Reading a nanobody interface on GrpE

A glutamate on one of the target's helices sits at the heart of this site, ringed by hydrogen bond donors from a nanobody loop. The target is GrpE from the Parcubacteria group, possibly a single domain of it. All structures and outcomes here are computed, so each change in binding is a forecast and not a measurement.

Target: MLHSSEIHSISKASEYLSGWQRAQADLDNYRRRVHQEQHQQNAQVKRRLIYDLMPLIDNFRAITIHLPADLKDNVWAQGVLHVARQLEQLLHQYEVVPINESGQPFNPILHEAVATVKDDAVSSGSVVEVMQTGYRIGDQVIRPAKVKVAK

Starting nanobody: QVQLQESGGGLVQAGGSLRLSCAASGRYIKRPYPGWFRQAPGKEREFVAAIWESIMSLYDADSVKGRFAISRDNAKNTVYLQMNSLKPEDTAVYYCAAISGISDKWINQVRGYWGQGTQVTVSS

The two are predicted to dock like this:
């Protein structure tokens, strides 16, 4: 049969065990929250870096789109196009997705309207033309596309 | 209205090649470049190839295995799909379509204008 001092010691041990278990649960919850916050911060840093690179991305895109036809077979020009392709491959590897489709309904999350135009070929409120390509990662828009919208 | 016209389909024996063309007219011609999809009988329409934004090519690695090549001619406002080493399982109607936001992980988010399609039949 337990003595009074032994009962008191077992009761204190039980109190310490319960407190330890509660502290462990609190630590586990804190660790999960820190992991989630770090993931969100890393994603924000990635999006900001890509946003800061947008002028470079736009300039290489302009080179590929506006390359004169008489330079298509030029070796130096082909080298420049290879760099542009590498840049787009890098964006794709970071799961960047271009916002560059016309003909869909205007969406203020994805698009910034810079003009409205009359265009019988598309429905009113639809994107007629993409003036500047936007970019997103998943549901997070890095930069909306600048578009013309049909009246 | 933007119009997409596929051409170049037909009957070909296994191991053969075909070159599909997608000509775009209207405002769509300049942006974005159309991508390629296909639909076999009794199956859902599936991604084949696209130009990611301006120059980088995307393919469905499982279905093409280095056999298909997408390219463009800006002067003609035309996108091409060169199909080599064709197999009977490549038999399908091939469509070109305006594509936004395509990555390997987001292929089912295709929106935009579709062409009428061109039949490709690969015989044994």
């Amino acid at each position: 049969m337990l003595h009074s001092s032994e009962i008191h010691s077992i009761s204190k041990a039980s109190e310490y065990l319960s407190g330890w278990q509660r502290a462990q649960a609190d630590l586990d919850n804190y660790r999960r929250r820190v992991h989630q916050e770090q993931h969100q911060q890393n994603a924000q840093v990635k999006r900001r870096l890509i946003y800061d690179l947008m002028p470079l991305i736009d300039n290489f895109r302009a080179i590929t789109i506006h390359l004169p036809a008489d330079l298509k077979d030029n070796v130096w020009a082909q080298g420049v196009l290879h760099v542009a392709r590498q840049l787009e491959q890098l964006l794709h590897q970071y799961e960047v997705v271009p916002i560059n489709e016309s003909g869909q309904p205007f969406n203020p999350i994805l698009h910034e309207a810079v003009a409205t135009v009359k265009d019988d070929a598309v429905s009113s409120g639809s994107v007629v033309e993409v003036m500047q390509t936007g970019y997103r990662i998943g549901d997070q828009v890095i930069r909306p596309a600048k578009v013309k919208v049909a009246k | 209205q933007v119009q997409l016209q596929e051409s170049g389909g037909g009957l070909v024996q296994a191991g053969g090649s075909l070159r599909l063309s997608c000509a775009a007219s209207g405002r769509y011609i300049k942006r974005p470049y159309p991508g390629w999809f296909r639909q076999a009988p009794g199956k859902e329409r599936e991604f084949v190839a696209a130009i990611w934004e301006s120059i980088m090519s995307l393919y469905d690695a499982d279905s093409v295995k280095g056999r298909f090549a997408i390219s463009r001619d800006n002067a003609k406002n035309t996108v091409y799909l060169q199909m080599n080493s064709l197999k009977p399982e490549d038999t399908a109607v091939y469509y070109c379509a305006a594509i936004s936001g395509i990555s390997d992980k987001w292929i089912n988010q295709v929106r935009g204008y579709w062409g009428q399609g061109t039949q490709v039949t690969v015989s044994s």

Residues are numbered sequentially along each chain, not by an antibody scheme. The glutamate is the target's Glu88, and the loop around it is the nanobody's CDR2, one of three binding loops. Each round makes a mutation in the reference, the best nanobody so far, which is initially the starting design.

Round 1. Should we expect leucine in place of Arg31, in CDR1, to leave binding intact or change it? Result: Change it, much for the worse, by prediction. Arg31 lies against the target's Arg61 and Ile65, despite sharing a positive charge with the former. Leucine removes that repulsion, yet the variant cannot be placed on the target with confidence. Arginine's reach or polar tip may be worth more than the repulsion costs.

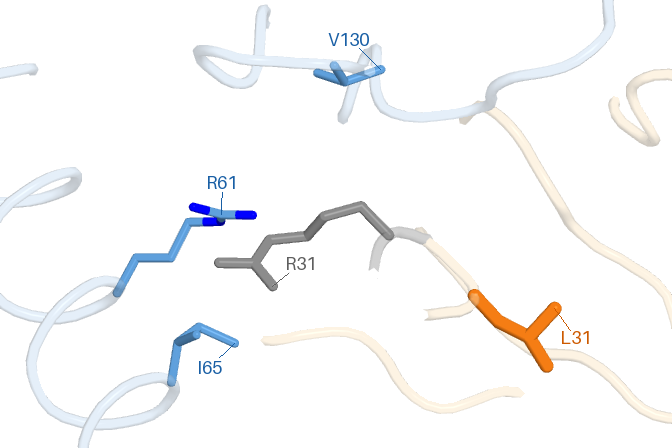
Leucine (orange) in place of Arg31 (gray), laid onto the reference pose, with the target's Arg61, Ile65 and Val130 in blue. Throughout, dashed lines are the polar contacts of just the one model drawn; the text goes by what most predictions agree on, which may be fewer bonds.

Round 2. Does tyrosine in place of Arg27, in CDR1, improve binding, or is it a liability? Result: It is predicted to be a serious liability. Arg27 forms a salt bridge with Asp119 in a target loop, which uncharged tyrosine cannot reproduce. No reliable pose emerges, so it is unclear whether the cause is the lost bridge or an aromatic ring unsettling CDR1.

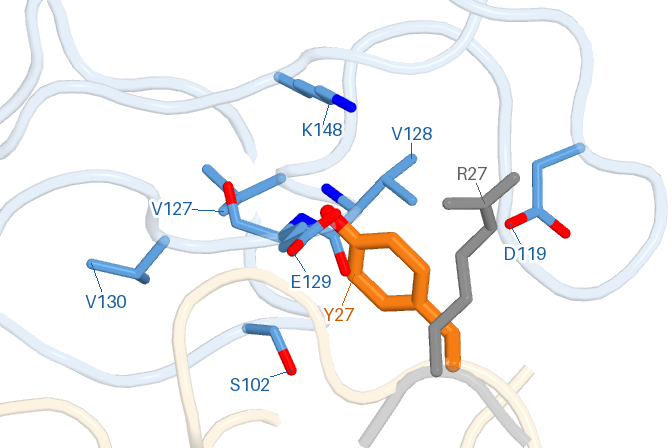
Tyrosine in place of Arg27, overlaid on the reference pose near the target's Asp119, Val128 and Glu129.

Round 3. Does binding get worse or better with lysine in place of Tyr113, in CDR3? Result: Better, the prediction says. Tyr113 rests on the target's Gly103, whereas lysine makes no lasting contact. The gains lie elsewhere: the nanobody's framework Arg72 hydrogen bonds to the backbone of the target's Thr64, and its CDR3 Ile102 meets the target's Pro98. Giving up the ring may let the nanobody settle differently. Lys113 joins the reference.

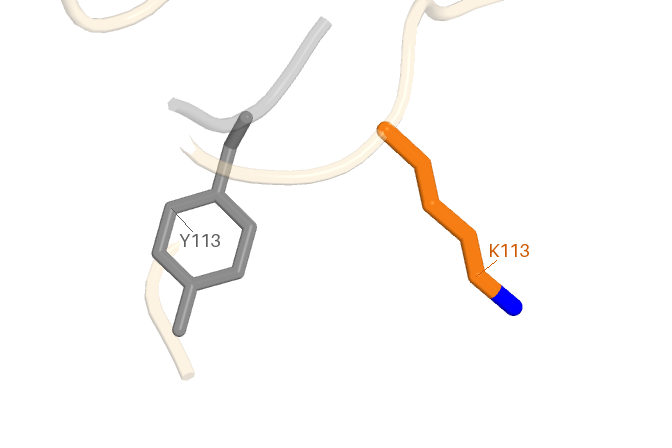
Lysine in place of Tyr113, with the old binder laid onto the new pose and no target residue close enough to draw.

Round 4. Relative to the reference, would isoleucine in place of Arg31 raise or lower binding? Result: Lower it sharply, as modelled. In this reference, Arg31's only notable interaction is its proximity to the like-charged target Arg61, yet replacing it leaves the pose uncertain. The contacts do not explain this. With leucine also faring badly, a shorter hydrophobic side chain seems a poor substitute here.

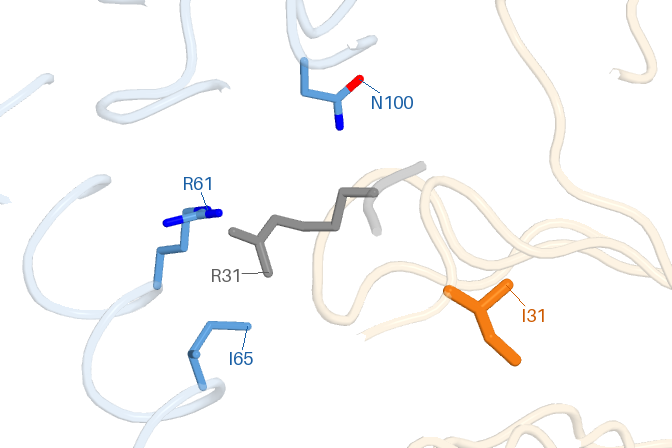
Isoleucine in place of Arg31, overlaid on the reference pose beside the target's Arg61, Ile65 and Asn100.

Round 5. Does valine in place of Trp52, in CDR2, give the target a stronger partner than the reference? Result: No, the predicted partner is far weaker. Trp52 spreads across the target's Glu88, Leu91, His92, Val96, Pro98 and Tyr135, a largely hydrophobic patch where helix meets strand. The variant finds no convincing pose, probably because valine is much too small to cover that surface.

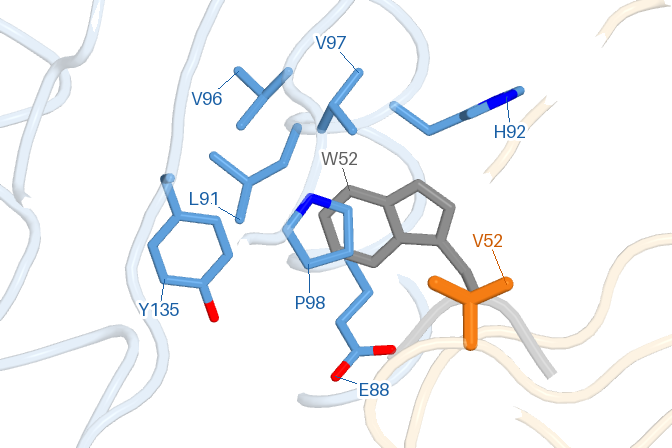
Valine in place of Trp52, overlaid on the reference pose among the target's Leu91, His92, Pro98 and Tyr135.

Round 6. Should we expect tyrosine in place of Ile55, in CDR2, to preserve binding or alter it? Result: Alter it, with a large predicted loss. Ile55 nestles between target helices, against Thr64, Leu81, Ala84, Arg85 and Glu88, while its backbone hydrogen bonds to Glu88. With tyrosine the complex is no longer modelled reliably. A long, rigid ring is plausibly the wrong shape for this recess.

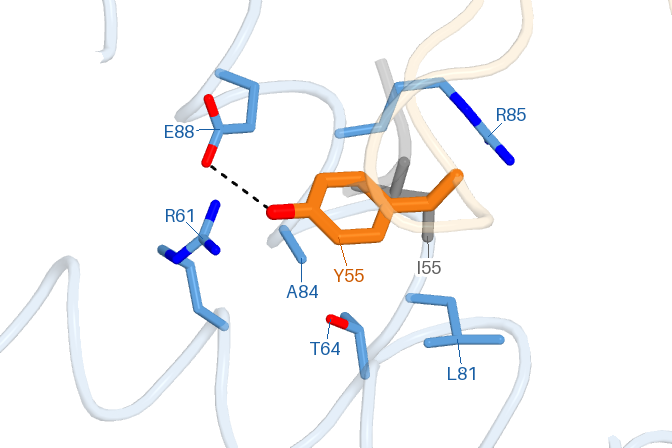
Tyrosine in place of Ile55, with the target's Thr64, Leu81, Ala84, Arg85 and Glu88.

Round 7. Is histidine in place of Leu58, in CDR2, a help to binding or a liability? Result: A major liability, in the computed complex. Leu58 offers a nonpolar surface to the target's His92. Histidine is flatter and more polar, and may pack less well there, though the variant's position is too uncertain to confirm it.

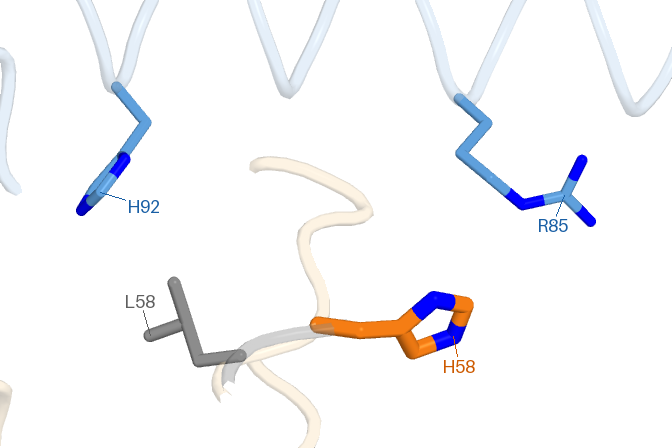
Histidine in place of Leu58, overlaid on the reference pose near the target's Arg85 and His92.

Round 8. Will binding be worse or better with asparagine in place of Tyr33, in CDR1? Result: Much worse, the model suggests. Tyr33 only grazes the target's Ile65, yet the asparagine variant has no dependable pose. So slight a contact hardly accounts for the loss; the ring may instead support the nanobody's own loops.

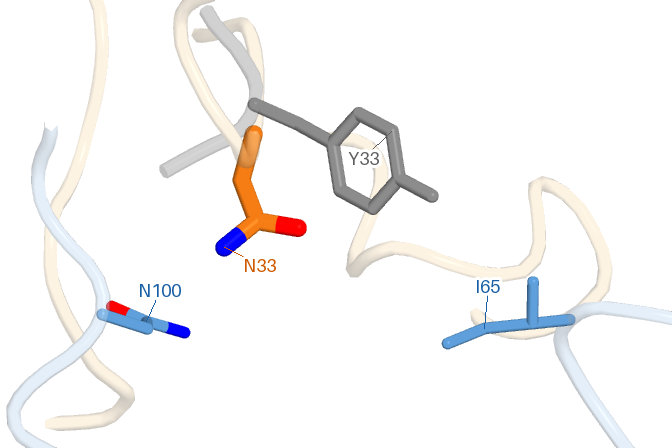
Asparagine in place of Tyr33, with the target's Ile65 and Asn100.

Round 9. Would proline in place of Ile102, in CDR3, raise or lower binding against the reference? Result: Lower it, and by a wide predicted margin. Ile102 makes the hydrophobic contact with the target's Pro98 that appeared in round 3. Proline has less reach, restricts the backbone and lacks an amide hydrogen. Any of these could explain why the variant does not dock convincingly.

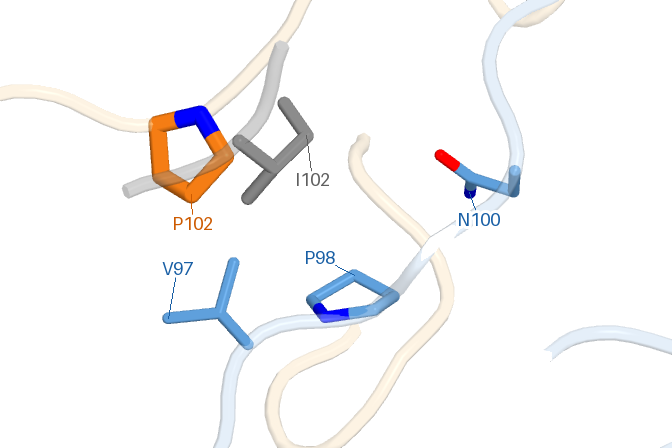
Proline in place of Ile102, overlaid on the reference pose by the target's Val97, Pro98 and Asn100.

Round 10. Does tyrosine in place of Lys30, in CDR1, make a stronger partner for the target? Result: Yes, a stronger one is predicted. Lys30 brushes the target's Ser102 and Val128, and tyrosine brushes only Ser102. Next door, however, the nanobody's Arg31 gains a backbone-to-backbone hydrogen bond with that serine, while its Pro32 loses contact with the target's Asn100. The benefit may come from a small shift of CDR1. The reference now carries Tyr30 and Lys113.

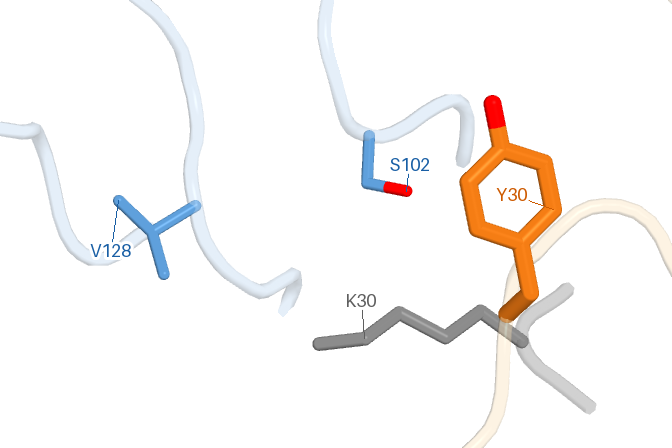
Tyrosine in place of Lys30, with the target's Ser102 and Val128.

Round 11. Should aspartate in place of Trp52 leave binding as it is, or change it? Result: Change it, greatly for the worse, according to the model. Trp52 still covers the target patch around Leu91, Val96 and Pro98. Aspartate would leave much of that bare and bring a negative charge near the target's Glu88. No trustworthy pose results, and since neutral valine also fares badly, the missing ring is the likelier shared cause.

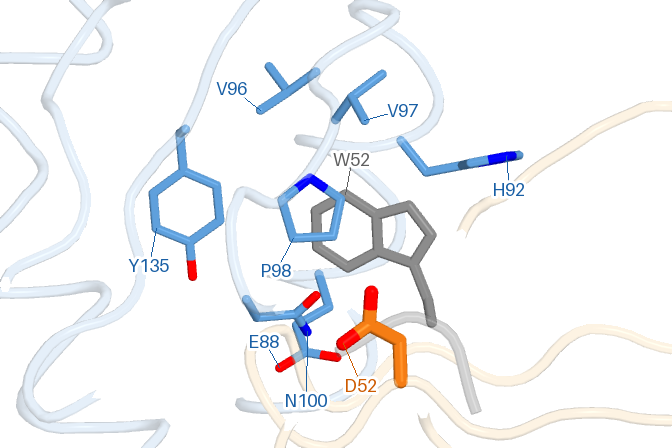
Aspartate in place of Trp52, overlaid on the reference pose near the target's Glu88, Val96, Pro98 and Tyr135.

Round 12. Does tryptophan in place of Arg27 improve binding or undermine it? Result: It undermines predicted binding severely. By now Arg27 is only just in touch with the target's Asp119, yet the variant still cannot be positioned with assurance. A lost salt bridge is therefore an incomplete explanation. Both aromatic replacements fare badly, hinting that the position needs flexibility or positive charge.

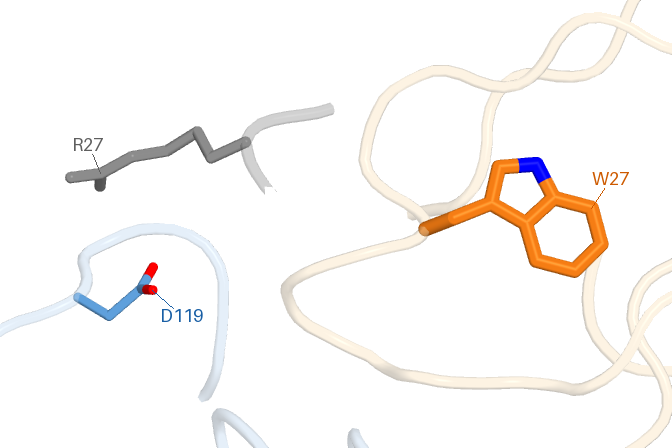
Tryptophan in place of Arg27, overlaid on the reference pose with the target's Asp119.

Round 13. Does binding become worse or better with isoleucine in place of Trp52? Result: Far worse is the prediction. Isoleucine is hydrophobic and larger than valine, but it too yields no settled pose. Reaching from the target's Leu91 and His92 across to Pro98 and Tyr135 appears to take tryptophan's broad, flat ring, and hydrophobicity alone seems insufficient.

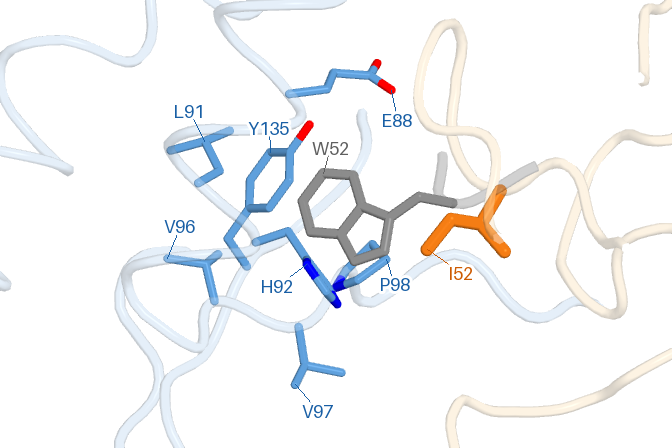
Isoleucine in place of Trp52, overlaid on the reference pose among the target's Leu91, His92, Pro98 and Tyr135.

Round 14. Compared with the reference, would arginine in place of Ser54, in CDR2, raise or lower binding? Result: Lower it steeply, as computed. Ser54 hydrogen bonds to the target's Thr64 and Glu88, and its backbone also bonds to Glu88. Arginine might seem a natural partner for a glutamate, but it leaves the pose in doubt. It is probably too long for a space that a small hydroxyl bridges.

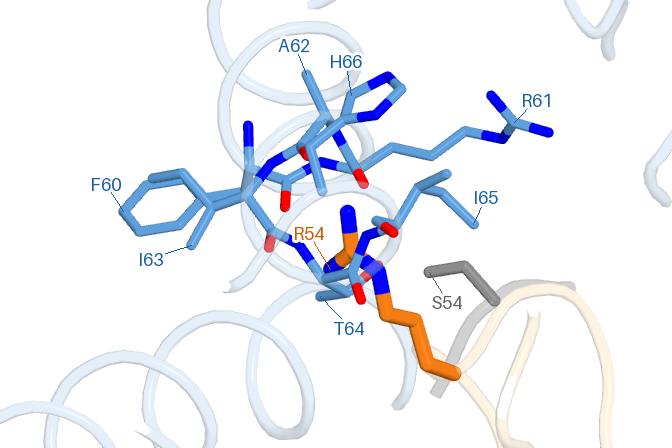
Arginine in place of Ser54, overlaid on the reference pose beside the target's Arg61, Thr64 and Ile65.

Round 15. Does leucine in place of Met56, in CDR2, offer the target a stronger partner? Result: No, the predicted partner is about equivalent. Met56 lies along the target's Arg85, Glu88, Gln89 and His92. Leucine loses Arg85 but keeps the others, along with the backbone hydrogen bond to Glu88. A similar hydrophobic bulk apparently suffices. With no clear gain, the reference retains methionine.

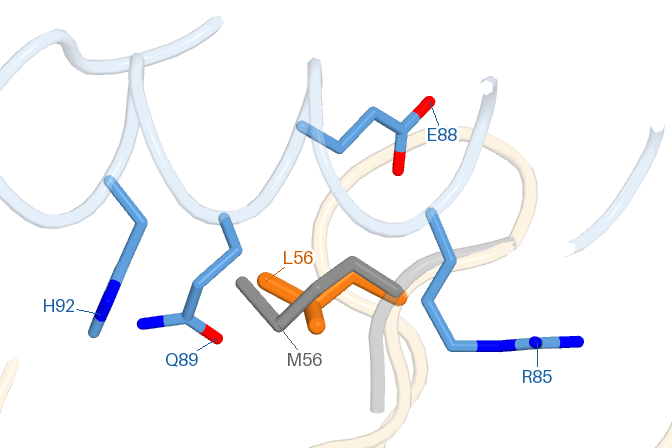
Leucine in place of Met56, with the target's Arg85, Glu88, Gln89 and His92.

Round 16. Should we expect leucine in place of Ile55 to leave binding intact or change it? Result: Change it, with a heavy predicted loss. Leucine matches isoleucine in size but branches one carbon farther from the backbone, and no credible pose is found. Taken with tyrosine, this suggests that the recess by the target's Thr64, Leu81 and Ala84 selects for shape.

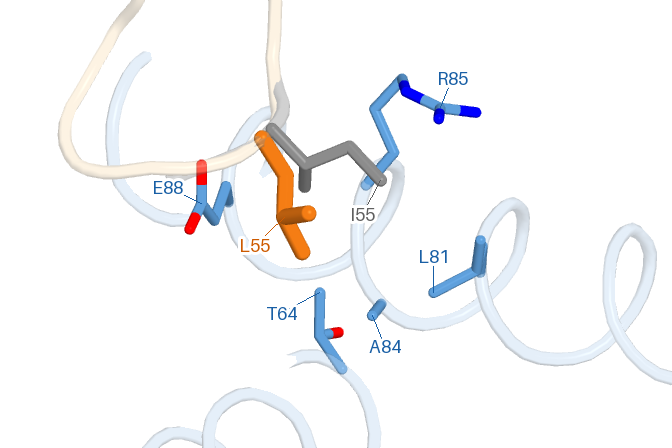
Leucine in place of Ile55, with the target's Thr64, Leu81, Ala84, Arg85 and Glu88.

The best design overall is the reference from round 10, with tyrosine in place of Lys30 and lysine in place of Tyr113. It is predicted to bind far better than the starting nanobody, although confidence in its interface is only moderate.

Final nanobody: QVQLQESGGGLVQAGGSLRLSCAASGRYIYRPYPGWFRQAPGKEREFVAAIWESIMSLYDADSVKGRFAISRDNAKNTVYLQMNSLKPEDTAVYYCAAISGISDKWINQVRGKWGQGTQVTVSS

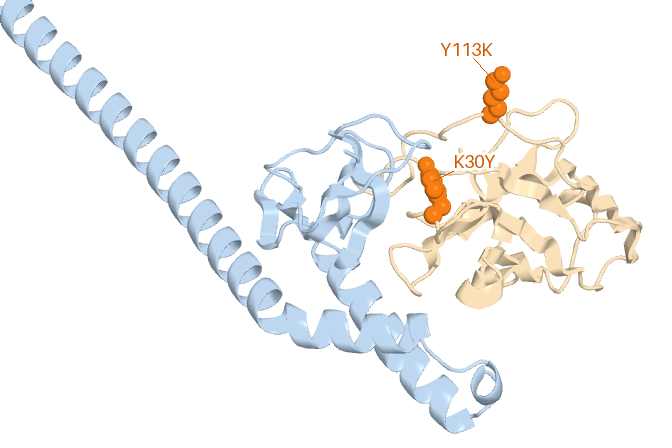
The final complex, with the target pale blue, the nanobody pale orange and the side chains that differ from the start as orange spheres.

What does this target want from a binder? The predictions favor a closely fitted CDR2: a broad aromatic ring at 52, a small hydroxyl at 54, isoleucine's shape at 55, methionine or leucine at 56, and nonpolar leucine at 58. The backbone of residues 54 to 56 supplies hydrogen bonds to the target's Glu88. The nanobody's Glu53, never varied, forms a salt bridge with the target's Arg61.

Around that core, the predictions favor keeping the nanobody's Arg27, Arg31, Tyr33 and Ile102, even where their contacts look slight. In the final model its Arg72 also hydrogen bonds to the target's Thr64, and its Arg111 pairs with the target's Glu101. Tyr30 and Lys113 are preferred at the margins, where they seem to help indirectly. The changes to avoid, on these predictions, are shrinking Trp52, enlarging Ser54, reshaping Ile55, putting histidine at 58 or proline at 102, and trading the CDR1 arginines for hydrophobic or aromatic side chains.